The target is a bacterial VapC45 PIN-like domain-containing protein.

Target sequence: MSAASFTSTPRRQSYTFFVDRDLGRKIVPQALRDAGAQVEIHDDHFPQGALDAEWLPEVGRRGWVLVTKDREIRYRAAEREALLNAGVRAFVLRTRGLSGPDNAQILVRALPRMVRFCIGNPPPFIAAVLPSGGVTMLFRESRRRRRRRRAPRS

Starting minibinder sequence: MPFEFLKGKDPDEMSDSFLFNFIDTILDGNPEQASPEDISAAVRQLEKNPELRAYFPDSELESLKRRQ

In silico complex, binder last:
């Protein structure tokens, strides 16, 4: 409620970012909030032991935008498909060995780009956030939706 | 020739989602890959379309202008 009373640009689209446990519960979420983002964190909504199969569909239904660390999603098809099948927009931060504050700084720099990317790209997708704050598409469609039906005839 | 994103398309007739992707590809990409024509078109669109412009911090527009 109070955020709406401070808005000076009423026609802007906004998104709720859901920060995965891999990015921590304090520094990244607070930095994004300080930059003006609406942020939810995993542990406020799901048990700490919840499996990805349990919370990803709920994140997708709520239309929340997942922010997480790069966990080899590009190379592990099962993890990639779970995100895409849940209907989720996901941004994976591609950094190595950086501190929580450094990761937060990158995500804050990327925040306007992530918003524009969401407007320009319907769910689902998986995109990378680079150390520069840049954003690039990695995957956008489940294999199940792209599969051709040729087995009966050809 | 580097990036030819527009390739015959009229930016004035493109959706906001297309323009976001177009401008962000220039901002996030290798500076040598964007053509001078594409950079100028991005600046023109940001300067003439206030609804589009509101989504880009001033620093991003200034970055594009420095590359013209």
């Amino acid at each position: 409620m109070s955020a709406a009373s401070f808005t000076s640009t009423p026609r802007r689209q906004s998104y709720t970012f859901f920060v995965d446990r891999d990015l921590g519960r304090k520094i990244v979420p607070q930095a994004l909030r300080d930059a003006g983002a609406q942020v939810e964190i995993h542990d406020d909504h799901f048990p700490q032991g919840a499996l990805d199969a349990e919370w990803l569909p709920e994140v997708g239904r709520r239309g929340w935008v997942l922010v997480t660390k790069d966990r080899e999603i590009r190379y592990r098809a099962a993890e990639r498909e779970a995100l895409l099948n849940a209907g989720v927009r996901a941004f994976v931060l591609r950094t190595r060995g950086l501190s929580g504050p450094d990761n937060a700084q990158i995500l804050v720099r990327a925040l306007p780009r992530m918003v524009r990317f969401c407007i320009g790209n319907p769910p689902p997708f998986i995109a990378a956030v680079l150390p520069s704050g840049g954003v690039t598409m990695l995957f956008r469609e489940s294999r199940r939706r792209r599969r051709r039906r040729r087995a009966p005839r050809s | 020739m580097p990036f030819e994103f527009l390739k015959g398309k009229d930016p004035d007739e493109m959706s906001d989602s297309f323009l976001f992707n177009f401008i962000d590809t220039i901002l996030d990409g290798n500076p040598e890959q964007a053509s001078p024509e594409d950079i100028s078109a991005a600046v023109r669109q940001l300067e003439k379309n206030p609804e589009l412009r509101a989504y880009f911090p001033d620093s991003e527009l200034e970055s594009l202008k420095r590359r013209q």

Every structure and every verdict on binding here comes from a computer prediction, and none has been measured.

What happens if the binder's Tyr55 is mutated to Pro and its Phe56 to Trp?

Prediction: The design ranks worse than its parent, the starting sequence. In the parent, Tyr55 sits in helix 4 and rests against the target's Arg12, Val115, Arg116 and Ile119. It also hydrogen bonds to the backbone of target Gln13 and, through its own backbone, to Arg116. Phe56, in the next loop, leans on the same arginine. The mutant cannot be placed reliably on the target, so its contacts are unknown. Proline lacks tyrosine's aromatic ring and hydroxyl and tends to disrupt helices, but the bulkier Trp56 may share the blame.

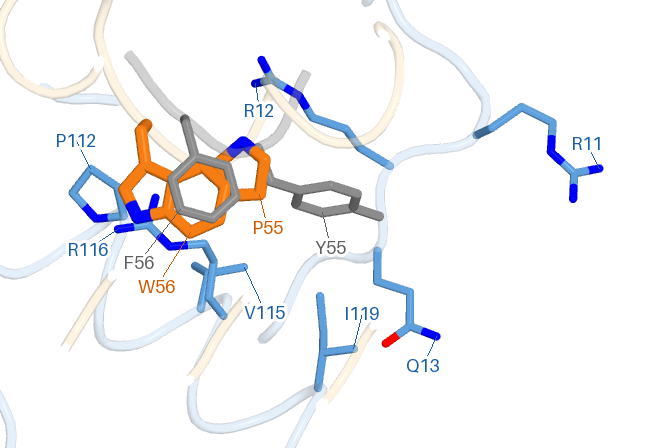
Tyr55 to Pro and Phe56 to Trp, laid onto the parent's pose near target Arg12, Gln13, Val115, Arg116 and Ile119, with old side chains gray, new ones orange and target residues blue. These views use one predicted model apiece and draw its polar contacts as dashes; the discussion ignores those that don't recur across predictions.

How does the binder fare with Leu27 to Gln and Tyr55 to Trp?

Prediction: Predicted affinity falls. Leu27, in helix 2, only grazes the target's Arg113 and Arg116 in the parent, while Tyr55 is closely engaged. No dependable pose emerges for the mutant. Tryptophan keeps an aromatic ring but changes its size and hydrogen bonding, and glutamine makes a nonpolar position polar. Either could account for the loss.

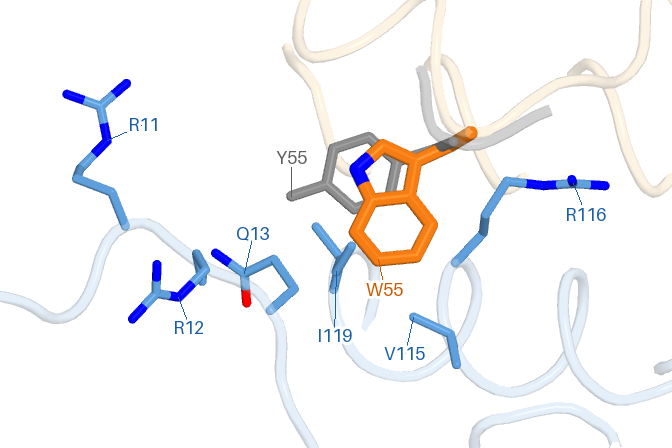
Tyr55 to Trp, with target Arg12, Gln13, Val115, Arg116 and Ile119.

What does Ala34 to Val do in a loop of the binder?

Prediction: This design is predicted to bind more tightly, and it becomes the parent. Neither side chain makes lasting contact with the target, so the contacts do not explain the gain. The branched valine might help the loop settle into a useful shape.

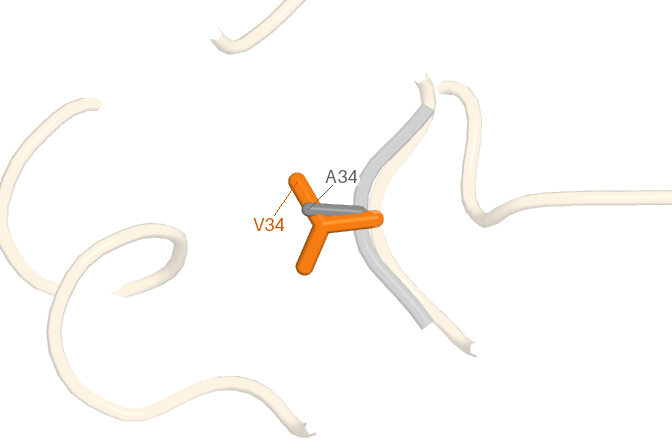
Ala34 to Val, with the old binder laid onto the new pose and no target residue close enough to draw.

With Val34 in place, what follows from Ser17 to Gly and Pro57 to Thr?

Prediction: Predicted affinity rises sharply, and both mutations are carried forward. Ser17, in helix 2, brushes the target's Gly120, and Gly17 lightly touches both Ile119 and Gly120. Loop residue Pro57 rests against target Pro112, whereas Thr57 only skims it. These small shifts do not account for so large a gain. Removing the serine side chain may let helix 2 sit closer, or replacing the rigid proline may relax the loop, but neither mutation can be credited alone.

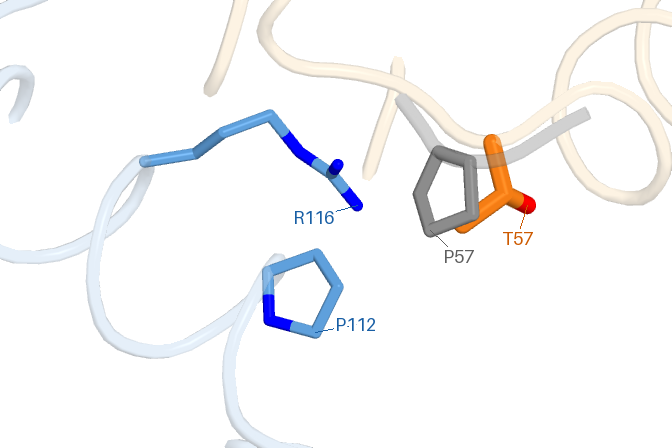
Pro57 to Thr, with target Pro112 and Arg116.

What is the effect of Asp28 to Gln in the binder's helix 2?

Prediction: The design ranks far worse. In this parent, Asp28 forms a salt bridge with the target's Arg113. The longer, neutral Gln28 gives that up and hydrogen bonds to the backbone of Val135, on a target strand. In this sequence, the new bond apparently does not make up for the lost negative charge beside an arginine-rich surface.

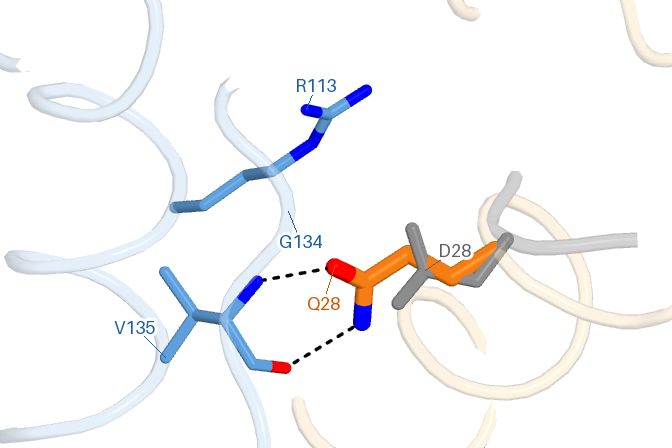
Asp28 to Gln, with target Arg113, Gly134 and Val135.

And if the binder's Pro50 is changed to Trp?

Prediction: Binding is predicted to be much weaker. Pro50, in helix 4, makes only glancing contact with the target's Pro10, and the mutant's position on the target is uncertain. So slight a contact hardly explains the drop. Proline often suits the start of a helix, so it may help shape the segment bearing Tyr55, or tryptophan may be too large here.

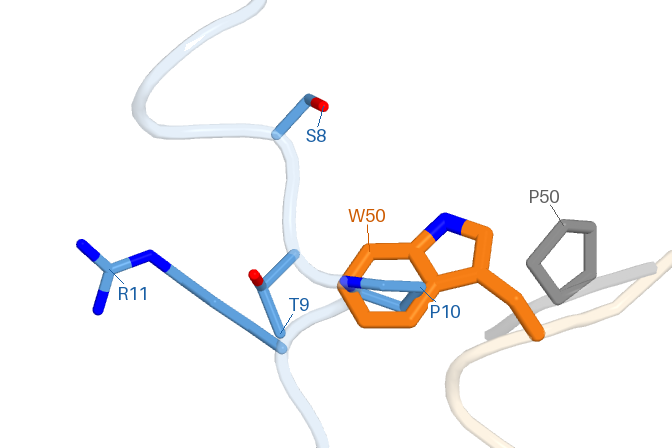
Pro50 to Trp, laid onto the parent's pose near target Thr9, Pro10 and Arg11.

What comes of combining Leu27 to Val, Asp28 to Ala and Ala54 to Met?

Prediction: Predicted affinity falls steeply. Alanine cannot keep the salt bridge from Asp28 to target Arg113. The other mutations alter light contacts, those of Leu27 with the target's Arg113 and Arg116 and that of Ala54, in helix 4, with its Arg12. The modelled complex is too uncertain to show what replaces them. The missing charge is a plausible contributor, though all three mutations could matter.

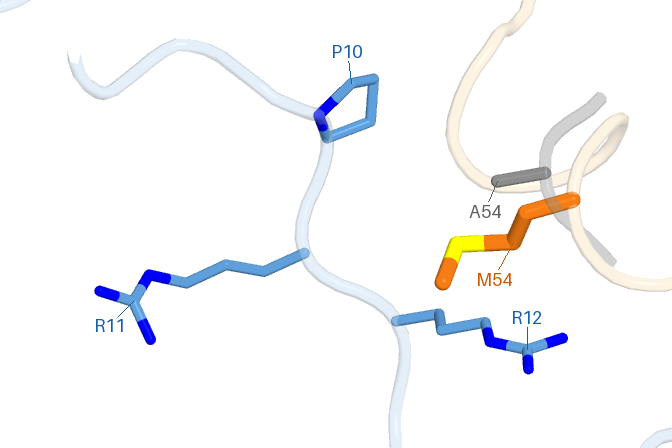
Ala54 to Met, laid onto the parent's pose near target Pro10, Arg11 and Arg12.

How does Ala54 to Val with Phe56 to Met compare with the parent?

Prediction: It ranks worse. Val54 presses against the target's Arg12, which alanine only brushed, and Met56 still lies against target Arg116. More contact therefore need not mean a better design. An aromatic ring may suit arginine's flat, charged end better than flexible methionine does, and valine is less comfortable in a helix than alanine. This design cannot separate the two effects.

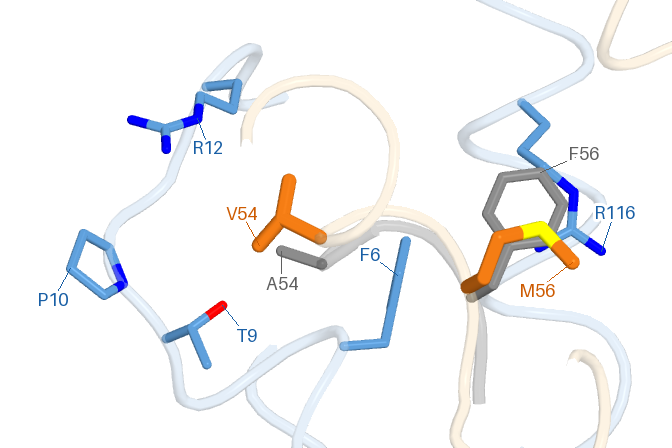
Ala54 to Val and Phe56 to Met, with target Pro10, Arg12 and Arg116.

Where do Leu27 to Val and Tyr55 to Asp leave the binder?

Prediction: The design is predicted to bind far more weakly. Its pose is unresolved, so new contacts cannot be read. Aspartate might seem a natural partner for the target's Arg12 and Arg116, but Tyr55 also covers the nonpolar Val115 and Ile119 and bonds to the backbone of Gln13. A short, charged side chain probably cannot do those jobs. Val27 may add to the loss.

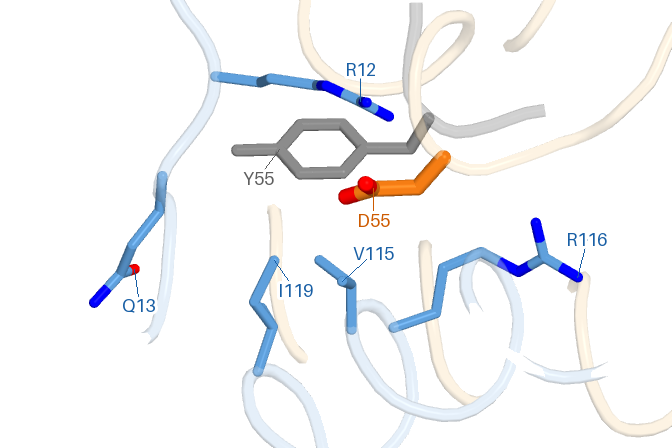
Tyr55 to Asp, laid onto the parent's pose near target Arg12, Gln13, Val115, Arg116 and Ile119.

What if the binder's Gly17 returns to Ser while Glu60 changes to Met?

Prediction: The ranking is far worse, and no trustworthy pose is found. In the parent, Glu60 reaches from helix 5 to form salt bridges with the target's Arg113 and Arg116, which uncharged methionine cannot do. Ser17 also restores a side chain near target Gly120, undoing part of an earlier favorable pair. Both mutations are reasonable suspects.

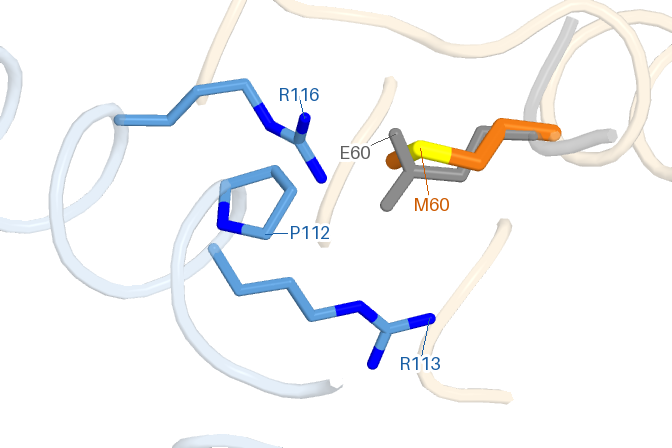
Glu60 to Met, laid onto the parent's pose near target Pro112, Arg113 and Arg116.

How does the design respond to Asp24 to Trp?

Prediction: Predicted affinity drops a long way. Asp24, in the binder's helix 2, forms a salt bridge with target Arg116, the residue also held by binder Phe20, Tyr55, Phe56 and Glu60. The mutant has no well-defined placement. Tryptophan can stack on arginine, but here it removes a charge partner and probably crowds a busy site. As a lone mutation, it is direct evidence that this position matters to the prediction.

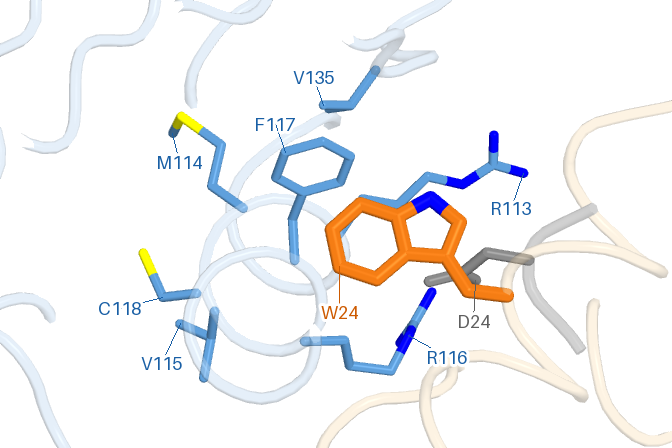
Asp24 to Trp, laid onto the parent's pose near target Arg113, Arg116, Phe117 and Val135.

What about Leu27 to Asn, Asp28 to Asn and Tyr55 to Phe together?

Prediction: This design ranks far below the parent, and the model cannot settle on how it docks. Asn28 keeps aspartate's shape but loses the charge that pairs with target Arg113. Phe55 keeps the ring but loses the hydroxyl, tyrosine's likely link to the backbone of target Gln13. Asn27 replaces a nonpolar side chain with a polar one. Similar shape may not be enough, although the cost of each mutation is unknown.

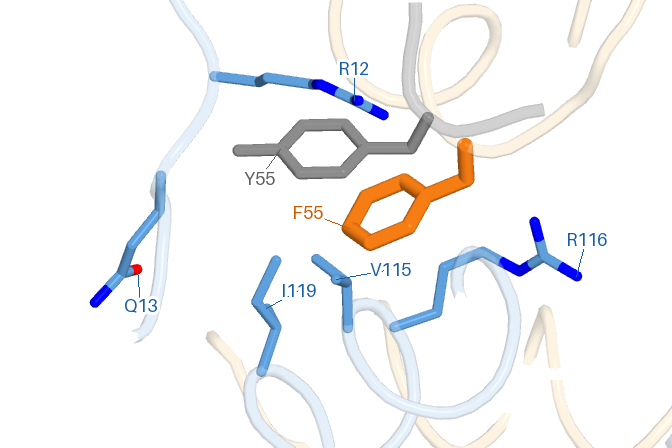
Tyr55 to Phe, laid onto the parent's pose near target Arg12, Gln13, Val115, Arg116 and Ile119.

What happens to binding with Phe20 to His and Leu27 to Gln?

Prediction: It is expected to be much weaker. The parent's Phe20 extends from helix 2 to lie against the target's Arg116 and Ile119. Histidine is smaller and more polar, so it is probably a poorer partner for isoleucine. The mutant's contacts cannot be determined, and Gln27 could also contribute by making the same helix less hydrophobic.

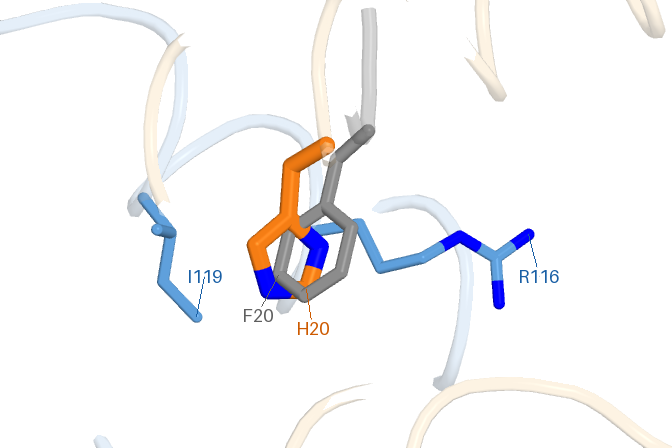
Phe20 to His, laid onto the parent's pose near target Arg116 and Ile119.

What does Leu27 to Val do on its own?

Prediction: Predicted affinity falls. Val27 still grazes the target's Arg113 but no longer reaches Arg116, while binder Glu60 gains a contact with target Pro112. Leucine's greater reach and its preference for helices may both help here. This suggests that Val27 contributed to the earlier losses in which it appeared, though those were larger.

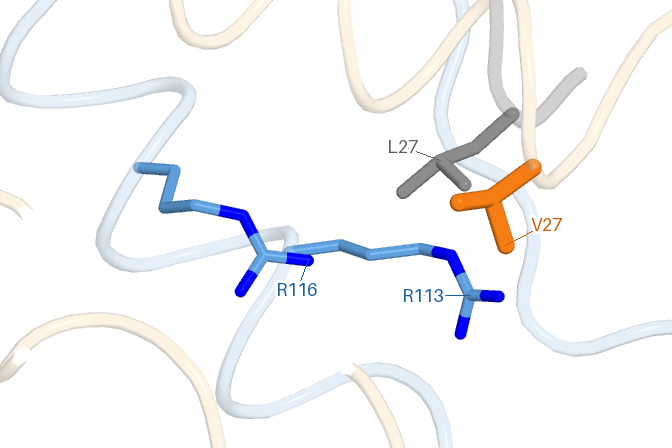
Leu27 to Val, with target Arg113 and Arg116.

How do Gly17 to Tyr and Tyr55 to Asp work as a pair?

Prediction: The design ranks far worse, with no reliable arrangement on the target. Asp55 again removes the ring that covers target Val115 and Ile119. Tyr17 adds a large side chain where glycine lies close to the target's Ile119 and Gly120, which may cause crowding. Because Asp55 has already appeared in a steep loss, this says little about position 17 alone.

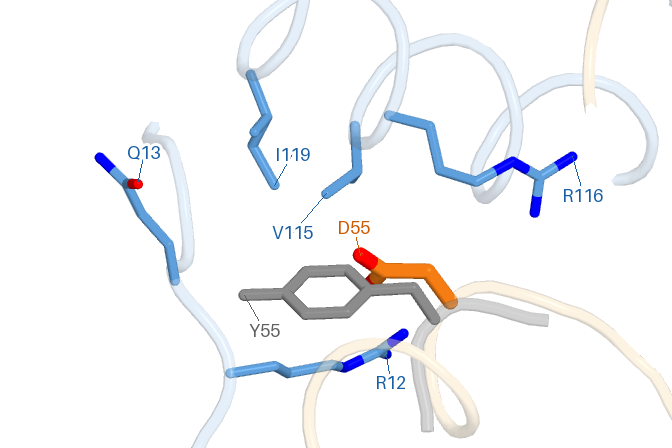
Tyr55 to Asp, laid onto the parent's pose near target Arg12, Gln13, Val115, Arg116 and Ile119.

What results from Phe18 to Glu, Asp28 to Gln and Asn30 to His?

Prediction: The design is predicted to bind more tightly, and all three mutations are kept. Gln28 again trades the salt bridge with target Arg113 for a hydrogen bond to the backbone of Val135, but now it also nestles against the target's Arg113 and Gly134. Binder positions 18, in helix 2, and 30, in a loop, make no persistent target contact before or after. Since Gln28 alone ranked far worse, one or both of its companions must alter the balance. Glu18 may help by restoring the binder's overall negative charge, or the pair may adjust how helix 2 sits.

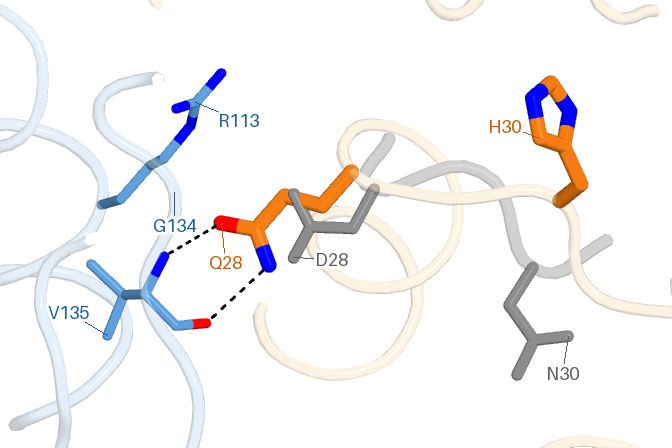
Asp28 to Gln and Asn30 to His, with target Arg113, Gly134 and Val135.

This design is the best overall. It carries Ser17 to Gly, Phe18 to Glu, Asp28 to Gln, Asn30 to His, Ala34 to Val and Pro57 to Thr, ranks far better than the start, and has a confidently predicted interface.

Final sequence: MPFEFLKGKDPDEMSDGELFNFIDTILQGHPEQVSPEDISAAVRQLEKNPELRAYFTDSELESLKRRQ

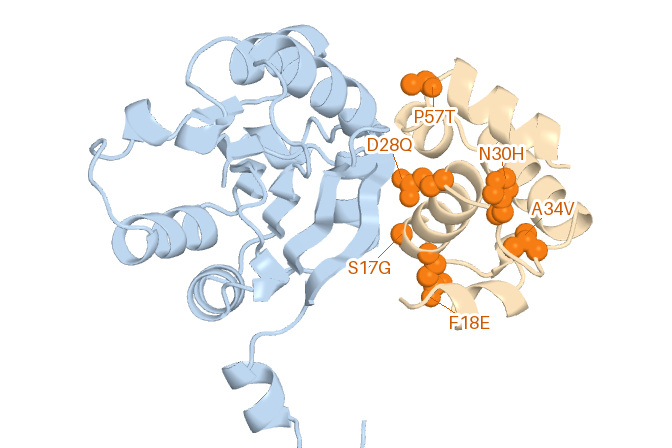
The whole final complex, with the target pale blue, the binder pale orange and the side chains that differ from the start as orange spheres.

The predictions favor a binder built around the target's Arg116. Acidic side chains at binder positions 24 and 60 pair with its charge, while Phe20, Tyr55 and Phe56 rest against it. Phe20 and Tyr55 also cover target Ile119, and the tyrosine reaches Arg12, Val115 and the Gln13 backbone. Every design replacing Tyr55 ranks worse, though each carries other mutations too.

Along helix 2, the favored binder has Asn21 hydrogen bonding to target Asn121 and the Gly120 backbone, and keeps leucine at 27. Position 28 takes either aspartate, pairing with target Arg113, or glutamine, bonding to the Val135 backbone, with glutamine favored only alongside Glu18 and His30. Gly17 with Thr57 is also favored, as is Val34, despite little or no target contact. The predictions argue against tryptophan at 24 or 50, against shortening Leu27 and, less directly, against removing the aromatic rings or acidic groups around the target's Arg116.